# Designing a minibinder against the flagellar secretion chaperone FliS

Our target is FliS, a flagellar secretion chaperone from Bacillota.

Target sequence: MRGNPYQQYKNTQIQTASQERLLIMLYEGAIKFTNQGKLAFEEEKYDNANELIKRAQDIVNELMISLDFNSGEVAGNLFALYEYIYHQLVQANIKKDTSILDEVTGLLTSLKETWVQALTSTKMQSKGEMGV

Starting minibinder: MKKKKLKKLLKKIKKKIKDMKDPEEISKAAMEFVEELIKEGFSPSEILQASLKVMAFLFAEHGFDMSGAISDPLDKALEILRSQ

Predicted structure:
Amino acid sequence: MRGNPYQQYKNTQIQTASQERLLIMLYEGAIKFTNQGKLAFEEEKYDNANELIKRAQDIVNELMISLDFNSGEVAGNLFALYEYIYHQLVQANIKKDTSILDEVTGLLTSLKETWVQALTSTKMQSKGEMGV
Amino acid sequence: MKKKKLKKLLKKIKKKIKDMKDPEEISKAAMEFVEELIKEGFSPSEILQASLKVMAFLFAEHGFDMSGAISDPLDKALEILRSQ
Repeated sequence: MRGNPYQQYKNTQIQTASQERLLIMLYEGAIKFTNQGKLAFEEEKYDNANELIKRAQDIVNELMISLDFNSGEVAGNLFALYEYIYHQLVQANIKKDTSILDEVTGLLTSLKETWVQALTSTKMQSKGEMGV
Repeated sequence: MKKKKLKKLLKKIKKKIKDMKDPEEISKAAMEFVEELIKEGFSPSEILQASLKVMAFLFAEHGFDMSGAISDPLDKALEILRSQ
């Protein structure tokens, strides 16, 4: 029950509070840049759109690098999902296809909402465990 | 319109798994949910989004340690996405 419980408990409380907010901010940033890229495509400002979408790619890459594979079985699923989103952002740039950006926004919004819902749950907070 | 049907199926699976205690029963129910979405012709993106909503529900109702119950259903959804 208490292999290294003091340090684990302390780290969970501190890391969860700060990492949760950082994670939400990363999702919000990726959504913002993706939406701005979509608007730039619609205005035929292709260089601007490409730069904005690459910003979104950078954030998704940060999400992949930040994954803690020790956080449970879903870490692999999350990595594969982020990898798909990254790929779709690359494809949207190549194809200039705003429908791909709508797909990306939907997935990122669902991920953000998942973590917001999990973080506000007293059951999750009482257990103190959270994957990225 | 398929979006109303997706919300109905989501409500159904959430209601079904709410009182389940066995991770294997939850995993089977969630897999059936994913397979139903496939049969109904939902896009891979829609199936993934719906599966993520089921995962969030499991976090809220059963705690994070039950998140493993959704892993196989999520793998199925990702497999469809990659096979495109």

Every structure and outcome you will meet here is a computer prediction, with no assay behind it.

## 1. S67E

We begin with S67E, in the binder's fourth helix. The starting design has no reliable position on the target, so we can't say what Ser67 touches. The prediction is that S67E leaves the binder about as potent as the start. With glutamate, the model still can't place the binder, and we keep the starting design as the running best.

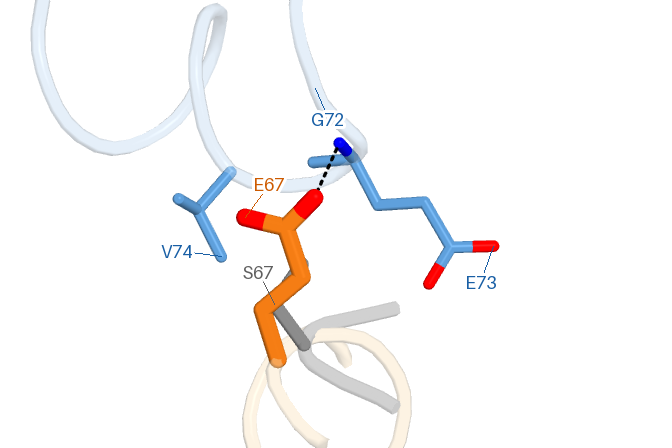
S67E near the target's Gly72, Glu73 and Val74, with the old side chain in gray, the new one in orange and target residues in blue. Dashes in these pictures mark polar contacts in a single prediction; the discussion ignores those that don't recur across predictions.

## 2. F64L

F64L swaps an aromatic ring for a smaller aliphatic group in a binder loop, where Phe64 has no known partners. The predicted consequence for complex formation is little or none. The placement remains uncertain, and Phe64 stays.

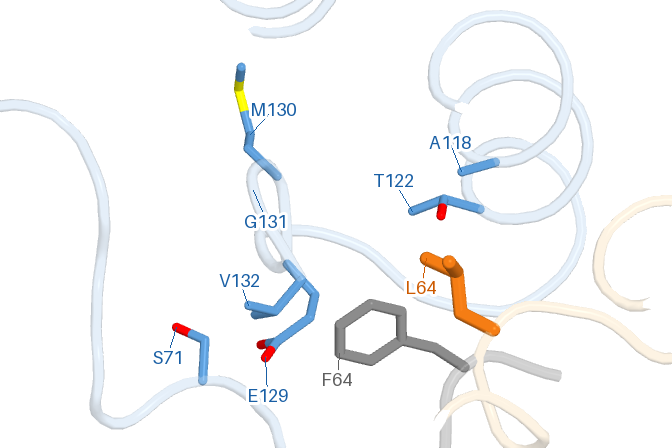
F64L, with target residues including Ala118, Thr122 and Met130.

## 3. K21S

K21S removes a positive charge from another binder loop, again with no trustworthy contacts to start from. At a glance, the replacement looks neutral for predicted binding. Ser21 makes no consistent contact with the target, which may be why it matters so little. We keep the lysine.

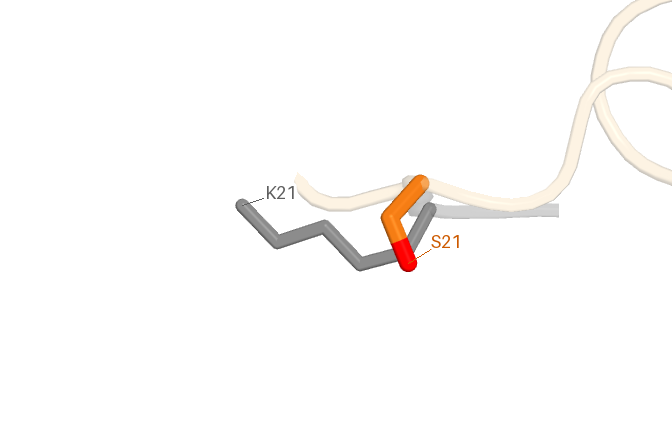
K21S, with no target residue near enough to draw.

## 4. L74F

Back in the fourth helix, L74F enlarges a hydrophobic side chain whose partners we can't yet assign. Carrying L74F, the binder is expected to bind much like the running best. It still has no dependable placement, so we learn little about the position, and Leu74 stays.

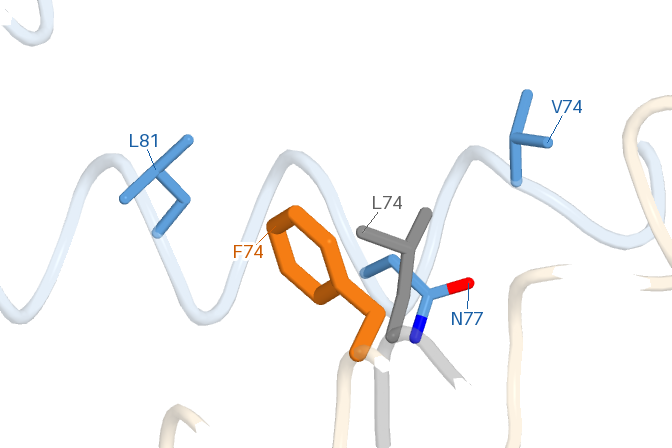
L74F beside the target's Val74, Asn77 and Leu81.

## 5. A56G

A56G takes a single methyl group off the binder's third helix, where Ala56 has no established contacts. With A56G installed, the model predicts a far superior binder, and this becomes the running best.

We now have a credible complex, in which Gly56 just grazes the target's Thr114 and Gln117. Glycine usually costs a helix some stability, so why would it help? A likely answer is clearance: without the methyl group, this helix may settle closer to the target's.

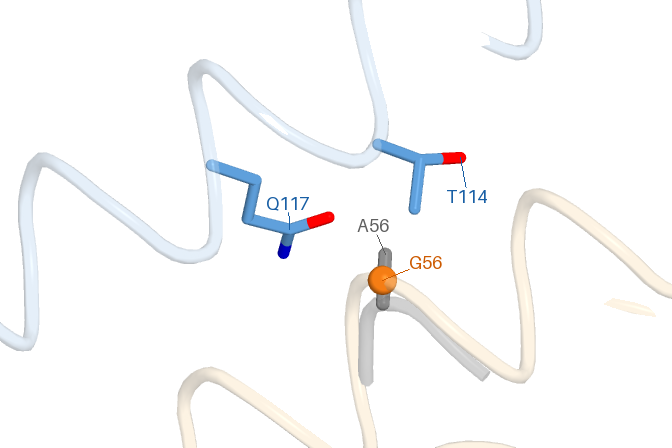
A56G opposite the target's Thr114 and Gln117.

## 6. L74F

Let's return to L74F, now with Gly56 present and the binder's Leu74 resting against the target's Asn77. This variant is predicted to be a far weaker binder than the running best.

The ring reaches the target's Leu81 as well as Asn77, and the binder's Ser71 gains a hydrogen bond to the target's Glu73. But the binder's Leu78 comes away from Asn77. The extra bulk probably disturbs how the helix lies, a cost we couldn't see without a defined interface. We keep leucine.

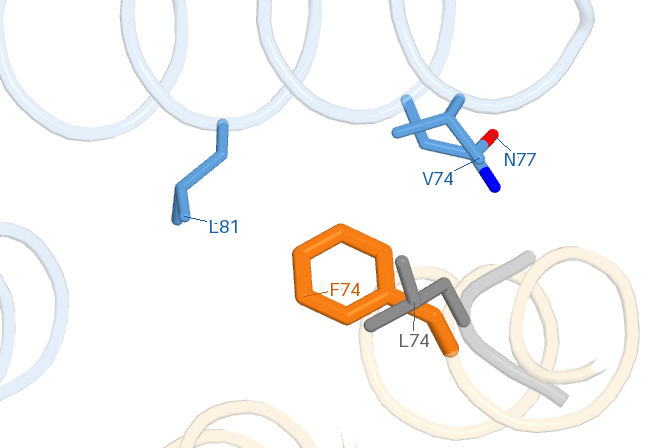
L74F with the target's Val74, Asn77 and Leu81.

## 7. D75N

One position along, the binder's Asp75 forms a hydrogen bond with the target's Asn77. D75N keeps the shape and removes the charge. In the prediction, it renders the binder less potent than the running best.

Asn75 only brushes Asn77, and the binder's Ser45 loses touch with the target's Glu103. A carboxylate is a stronger hydrogen-bond acceptor than an amide, which plausibly explains the difference. Asp75 stays.

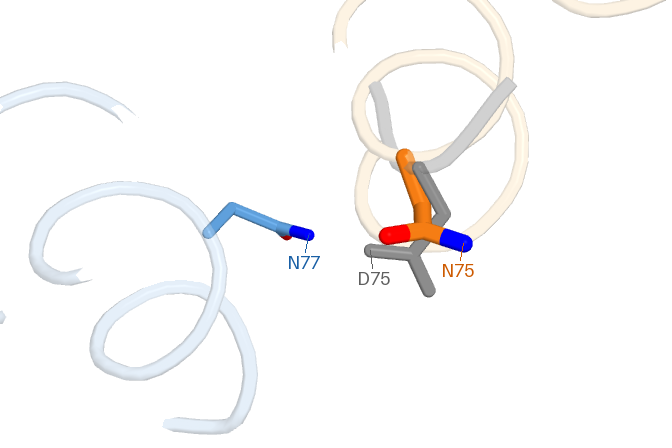
D75N next to the target's Asn77.

## 8. Q49K

In the binder's third helix, Gln49 lies against the target's Gly106, Leu107 and Ser110. Q49K puts a longer, positively charged side chain there. The computed consequence for complex formation is a gain, so Lys49 joins Gly56 in the running best.

The lysine still covers Gly106 and Ser110 but gives up Leu107, and the binder's Ser45 leaves the target's Glu103. Those contacts don't explain an improvement. Attraction to the nearby Glu103 might contribute, though no salt bridge appears.

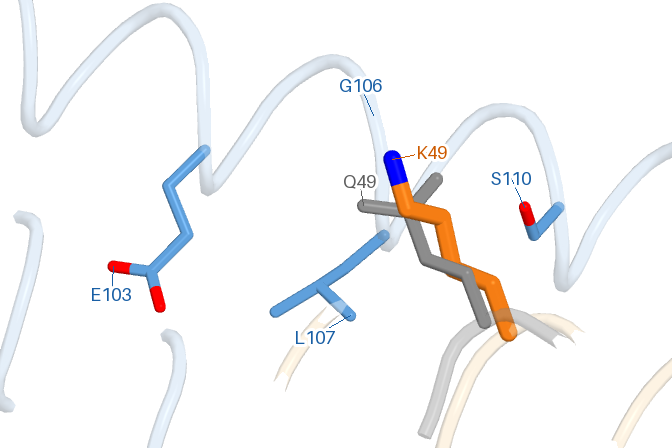
Q49K among the target's Glu103, Gly106, Leu107 and Ser110.

## 9. G68H

In the fourth helix, the binder's Gly68 makes a backbone hydrogen bond to Glu73, in a target loop. G68H gives it a sizeable ring. On a quick look, predicted binding is about unchanged.

His68 finds no lasting partner, and the binder's Ser67 also loses its hydrogen bond to the Glu73 backbone. So these links to the loop seem dispensable. With nothing gained, we keep Gly68.

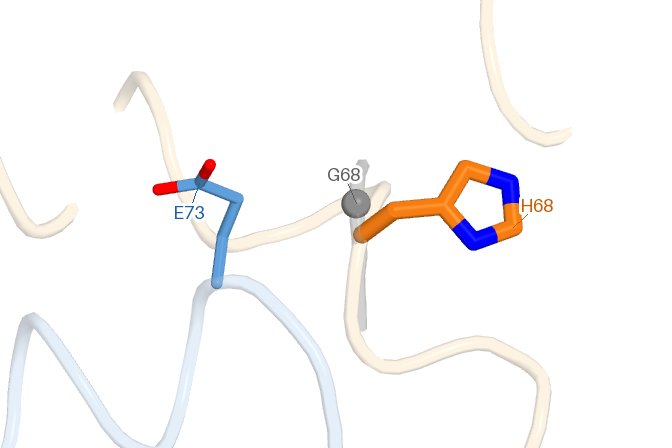
G68H near the target's Glu73.

## 10. L74F

We try L74F with Lys49 now in place too, and the binder's Leu74 still against the target's Asn77. Carrying the phenylalanine, the binder is modelled to bind far worse than the running best.

The ring again touches Asn77 and the target's Leu81. Around it, the binder's Leu78 leaves Asn77, Ser71 loses its backbone hydrogen bond to that same residue, and Ser67 loses its bond to the target's Glu73. The larger side chain seems to gain contact at its neighbors' expense. Leu74 stays.

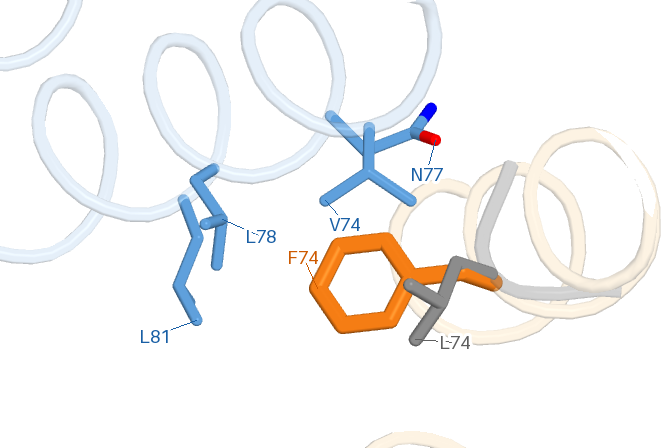
L74F with the target's Val74, Asn77, Leu78 and Leu81.

## 11. G56A

G56A restores the methyl group in the third helix, where the binder's Gly56 skims the target's Thr114, Gln117 and Ala118. With alanine back, we expect a far inferior binder.

Ala56 presses on Thr114 and Gln117. Farther off, the binder's Ser71 picks up contact with the target's Glu73, while Ser67 loses its hydrogen bond there. We have now seen this swap in both directions, and both suggest that even a methyl group crowds this spot. We keep glycine.

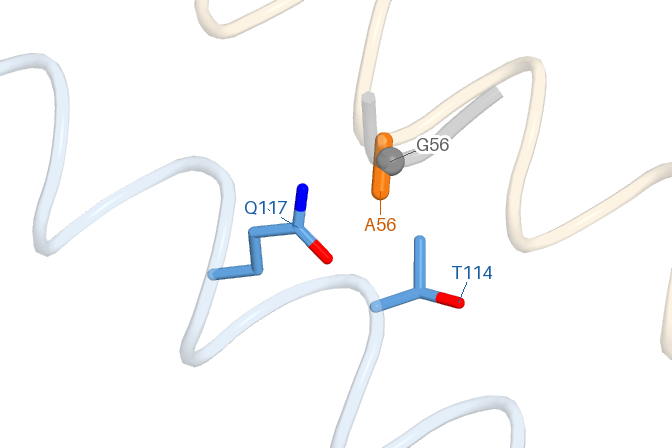
G56A facing the target's Thr114 and Gln117.

## 12. D75P

D75P puts proline in the binder's fourth helix, where Asp75 is hydrogen-bonded to the target's Asn77. The D75P variant is computed to be a far weaker binder than the running best.

The model can no longer place it with confidence. Like asparagine, proline lacks the carboxylate, and it also lacks the backbone NH that a helix relies on, which may explain the larger loss. Asp75 stays.

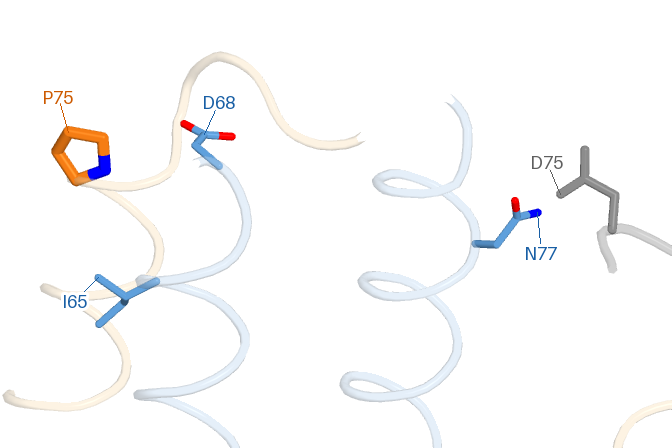
D75P, overlaid on the earlier design's pose, with the target's Ile65, Asp68 and Asn77.

## 13. L74Y

L74Y offers a ring with a hydroxyl group where the binder's Leu74 meets the target's Asn77. The model suggests this renders the binder far less potent than the running best.

No reliable complex emerges, so we can't read new contacts. As with phenylalanine, an aromatic ring is probably too bulky here, and we keep leucine.

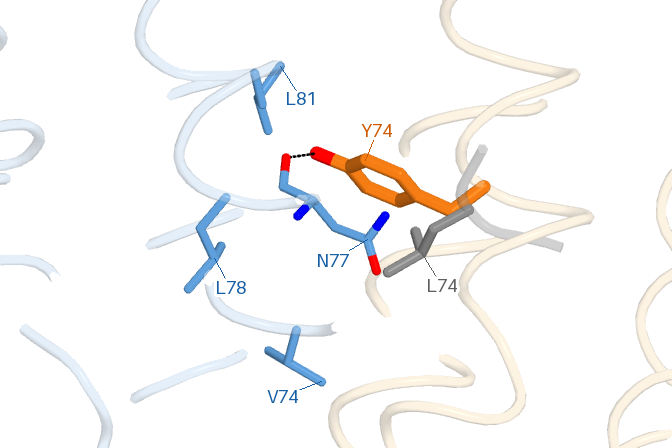
L74Y with the target's Val74, Asn77, Leu78 and Leu81.

## 14. K53L

The binder's Lys53, in the third helix, only lightly touches the target's Thr114 and Gln117. K53L makes it shorter and hydrophobic. For complex formation, the predicted consequence is a large loss.

Leu53 grazes the same residues plus the target's Glu113, so the contacts offer little explanation. Perhaps a flexible positive side chain suits this polar, acidic neighborhood better than an oily one. Lys53 stays.

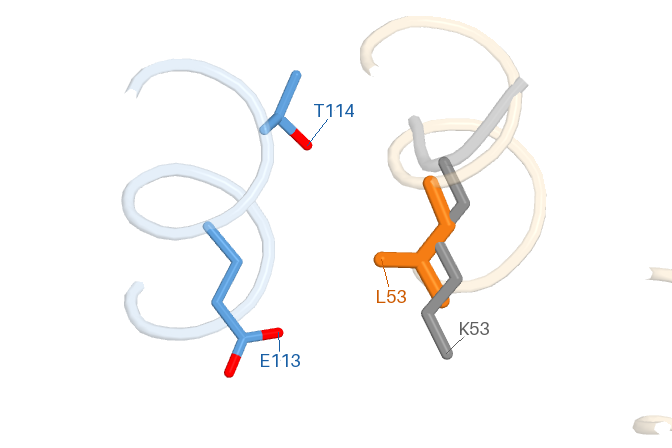
K53L near the target's Glu113 and Thr114.

## 15. L81Q

Near the end of the fourth helix, the binder's Leu81 leans on the target's Tyr84. L81Q makes this position polar. Our quick read of the prediction is that it hurts binding badly.

Gln81 still meets the ring and forms hydrogen bonds to the target's Tyr84 and Glu103. But the binder's Gln84 loses its bonds to those very partners, and Ser67 loses its bond to the target's Glu73. It looks as though we have only moved hydrogen bonds around while giving up a hydrophobic side chain. We keep leucine.

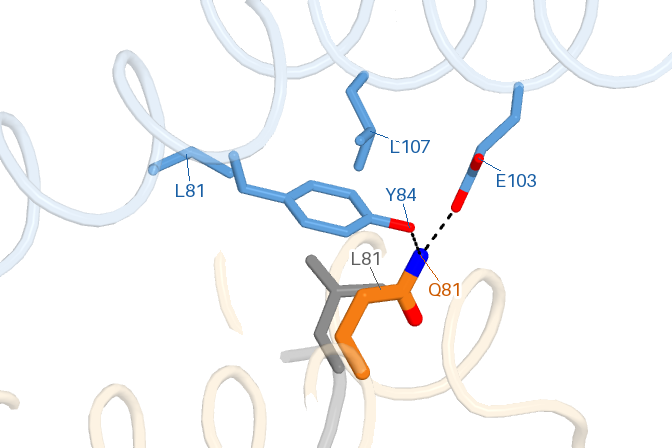
L81Q among the target's Leu81, Tyr84, Glu103 and Leu107.

## 16. L52M

In the third helix, the binder's Leu52 nestles against the target's Leu81 and Leu111, and its backbone forms a hydrogen bond with the target's Thr114. L52M swaps in a longer, unbranched side chain. Carrying it, the binder is predicted to bind far worse than the running best.

Met52 still reaches both leucines and adds the target's Ser110, but the bond to Thr114 is gone. Leucine's branched shape may be what seats the helix at the right distance. Leu52 stays.

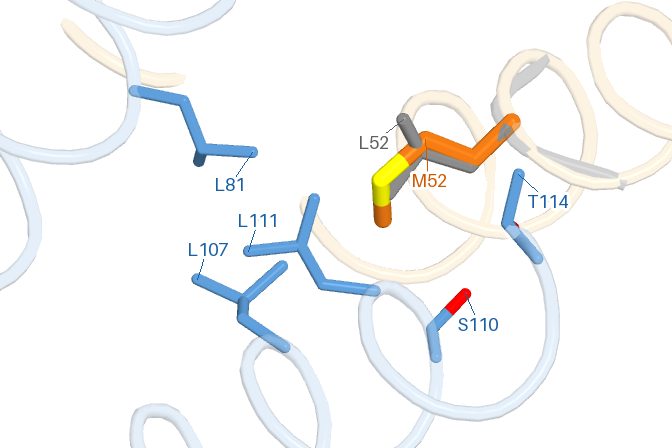
L52M with the target's Leu81, Leu107, Ser110, Leu111 and Thr114.

## 17. L74E

L74E brings a negative charge to the spot where the binder's Leu74 lies on the target's Asn77. With glutamate installed, the binder is expected to prove far inferior.

The model loses any firm placement. Burying a charge near the target's Val74 is probably costly. Together with the aromatic replacements, this suggests a position that needs both modest size and nonpolar character, so Leu74 stays.

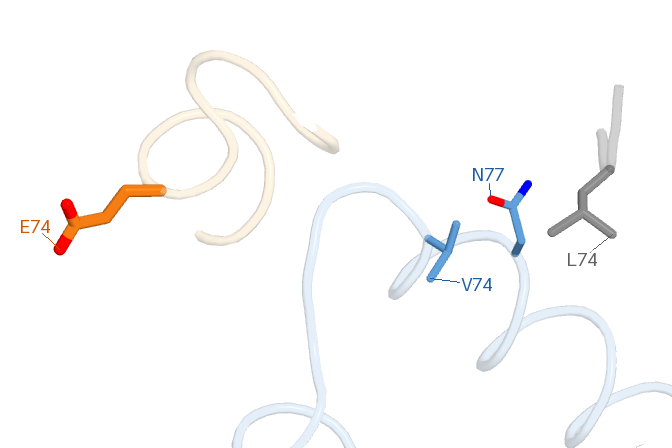
L74E, overlaid on the earlier design's pose, beside the target's Val74 and Asn77.

## 18. F64V

The binder's Phe64 now reaches from its loop onto the target's Trp115, Ala118 and Thr122. F64V shrinks it. This variant is predicted to be a weaker binder than the running best.

Val64 keeps no regular contact with the target, presumably because it is too short to reach that patch. Leucine made no difference here earlier, but that design had no defined interface to lose. We keep phenylalanine.

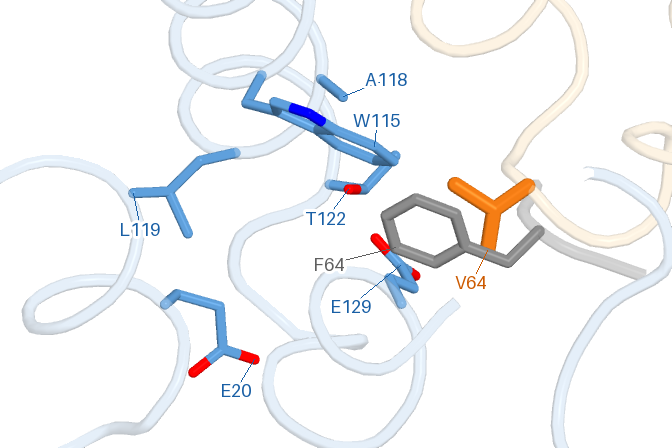
F64V with target residues including Trp115, Ala118, Leu119 and Thr122.

## 19. Q84K

At the binder's C-terminus, Gln84 forms hydrogen bonds with the target's Tyr84 and Glu103. Q84K adds a positive charge. The prediction leaves the binder about as potent as the running best.

Lys84 keeps a hydrogen bond to Tyr84 and makes a salt bridge with Glu103. At a flexible chain end, one polar interaction may be worth about as much as another. Gln84 stays.

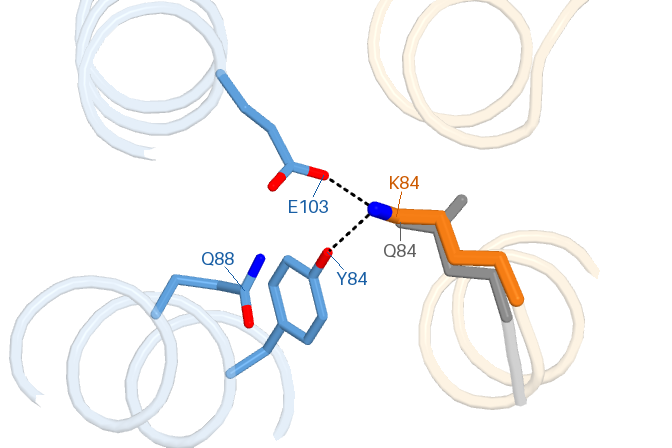
Q84K near the target's Tyr84, Gln88 and Glu103.

## What FliS wants from a binder

Our best design overall is A56G+Q49K, which has a confidently modelled interface and is predicted to bind far better than the start.

Final sequence: MKKKKLKKLLKKIKKKIKDMKDPEEISKAAMEFVEELIKEGFSPSEILKASLKVMGFLFAEHGFDMSGAISDPLDKALEILRSQ

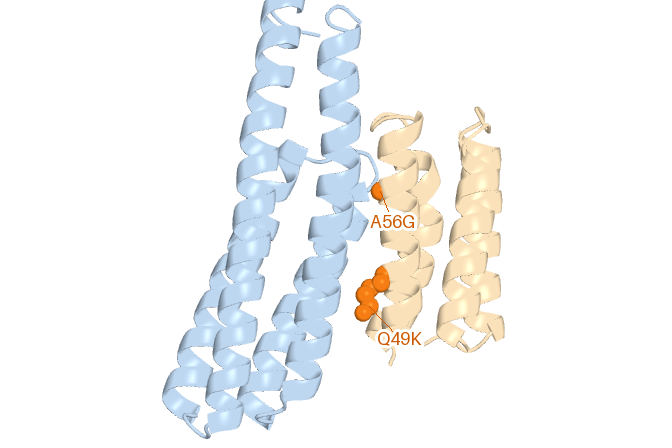
The final complex, with the target in pale blue, the binder in pale orange and the changed residues as orange spheres.

Along the binder's third helix, the predictions favor glycine at 56, opposite the target's Thr114 and Gln117, and lysines at 49 and 53. They favor leucine at 52, against the target's Leu81 and Leu111, and a large hydrophobic side chain at loop position 64, where phenylalanine covers the target's Trp115 patch. The binder's Leu48 and Phe59 add hydrophobic contacts, though we never varied them.

Along the fourth helix, the predictions favor preserving the arrangement around the target's Asn77: leucine at 74 and aspartate at 75, supported by the binder's Ser71 and Leu78. They also favor leucine at 81, against the target's Tyr84. Next door, the binder's Arg82 forms a salt bridge with the target's Glu83, whose value we haven't tested. Positions 68 and 84 appear more forgiving.

The predictions argue against even a methyl group at binder position 56, rings or negative charge at 74, asparagine or proline at 75, methionine at 52, leucine at 53, valine at 64 and glutamine at 81. Several of those replacements make new contacts and still lower predicted binding, so what seems to matter most is how well the two helices sit on FliS as a whole.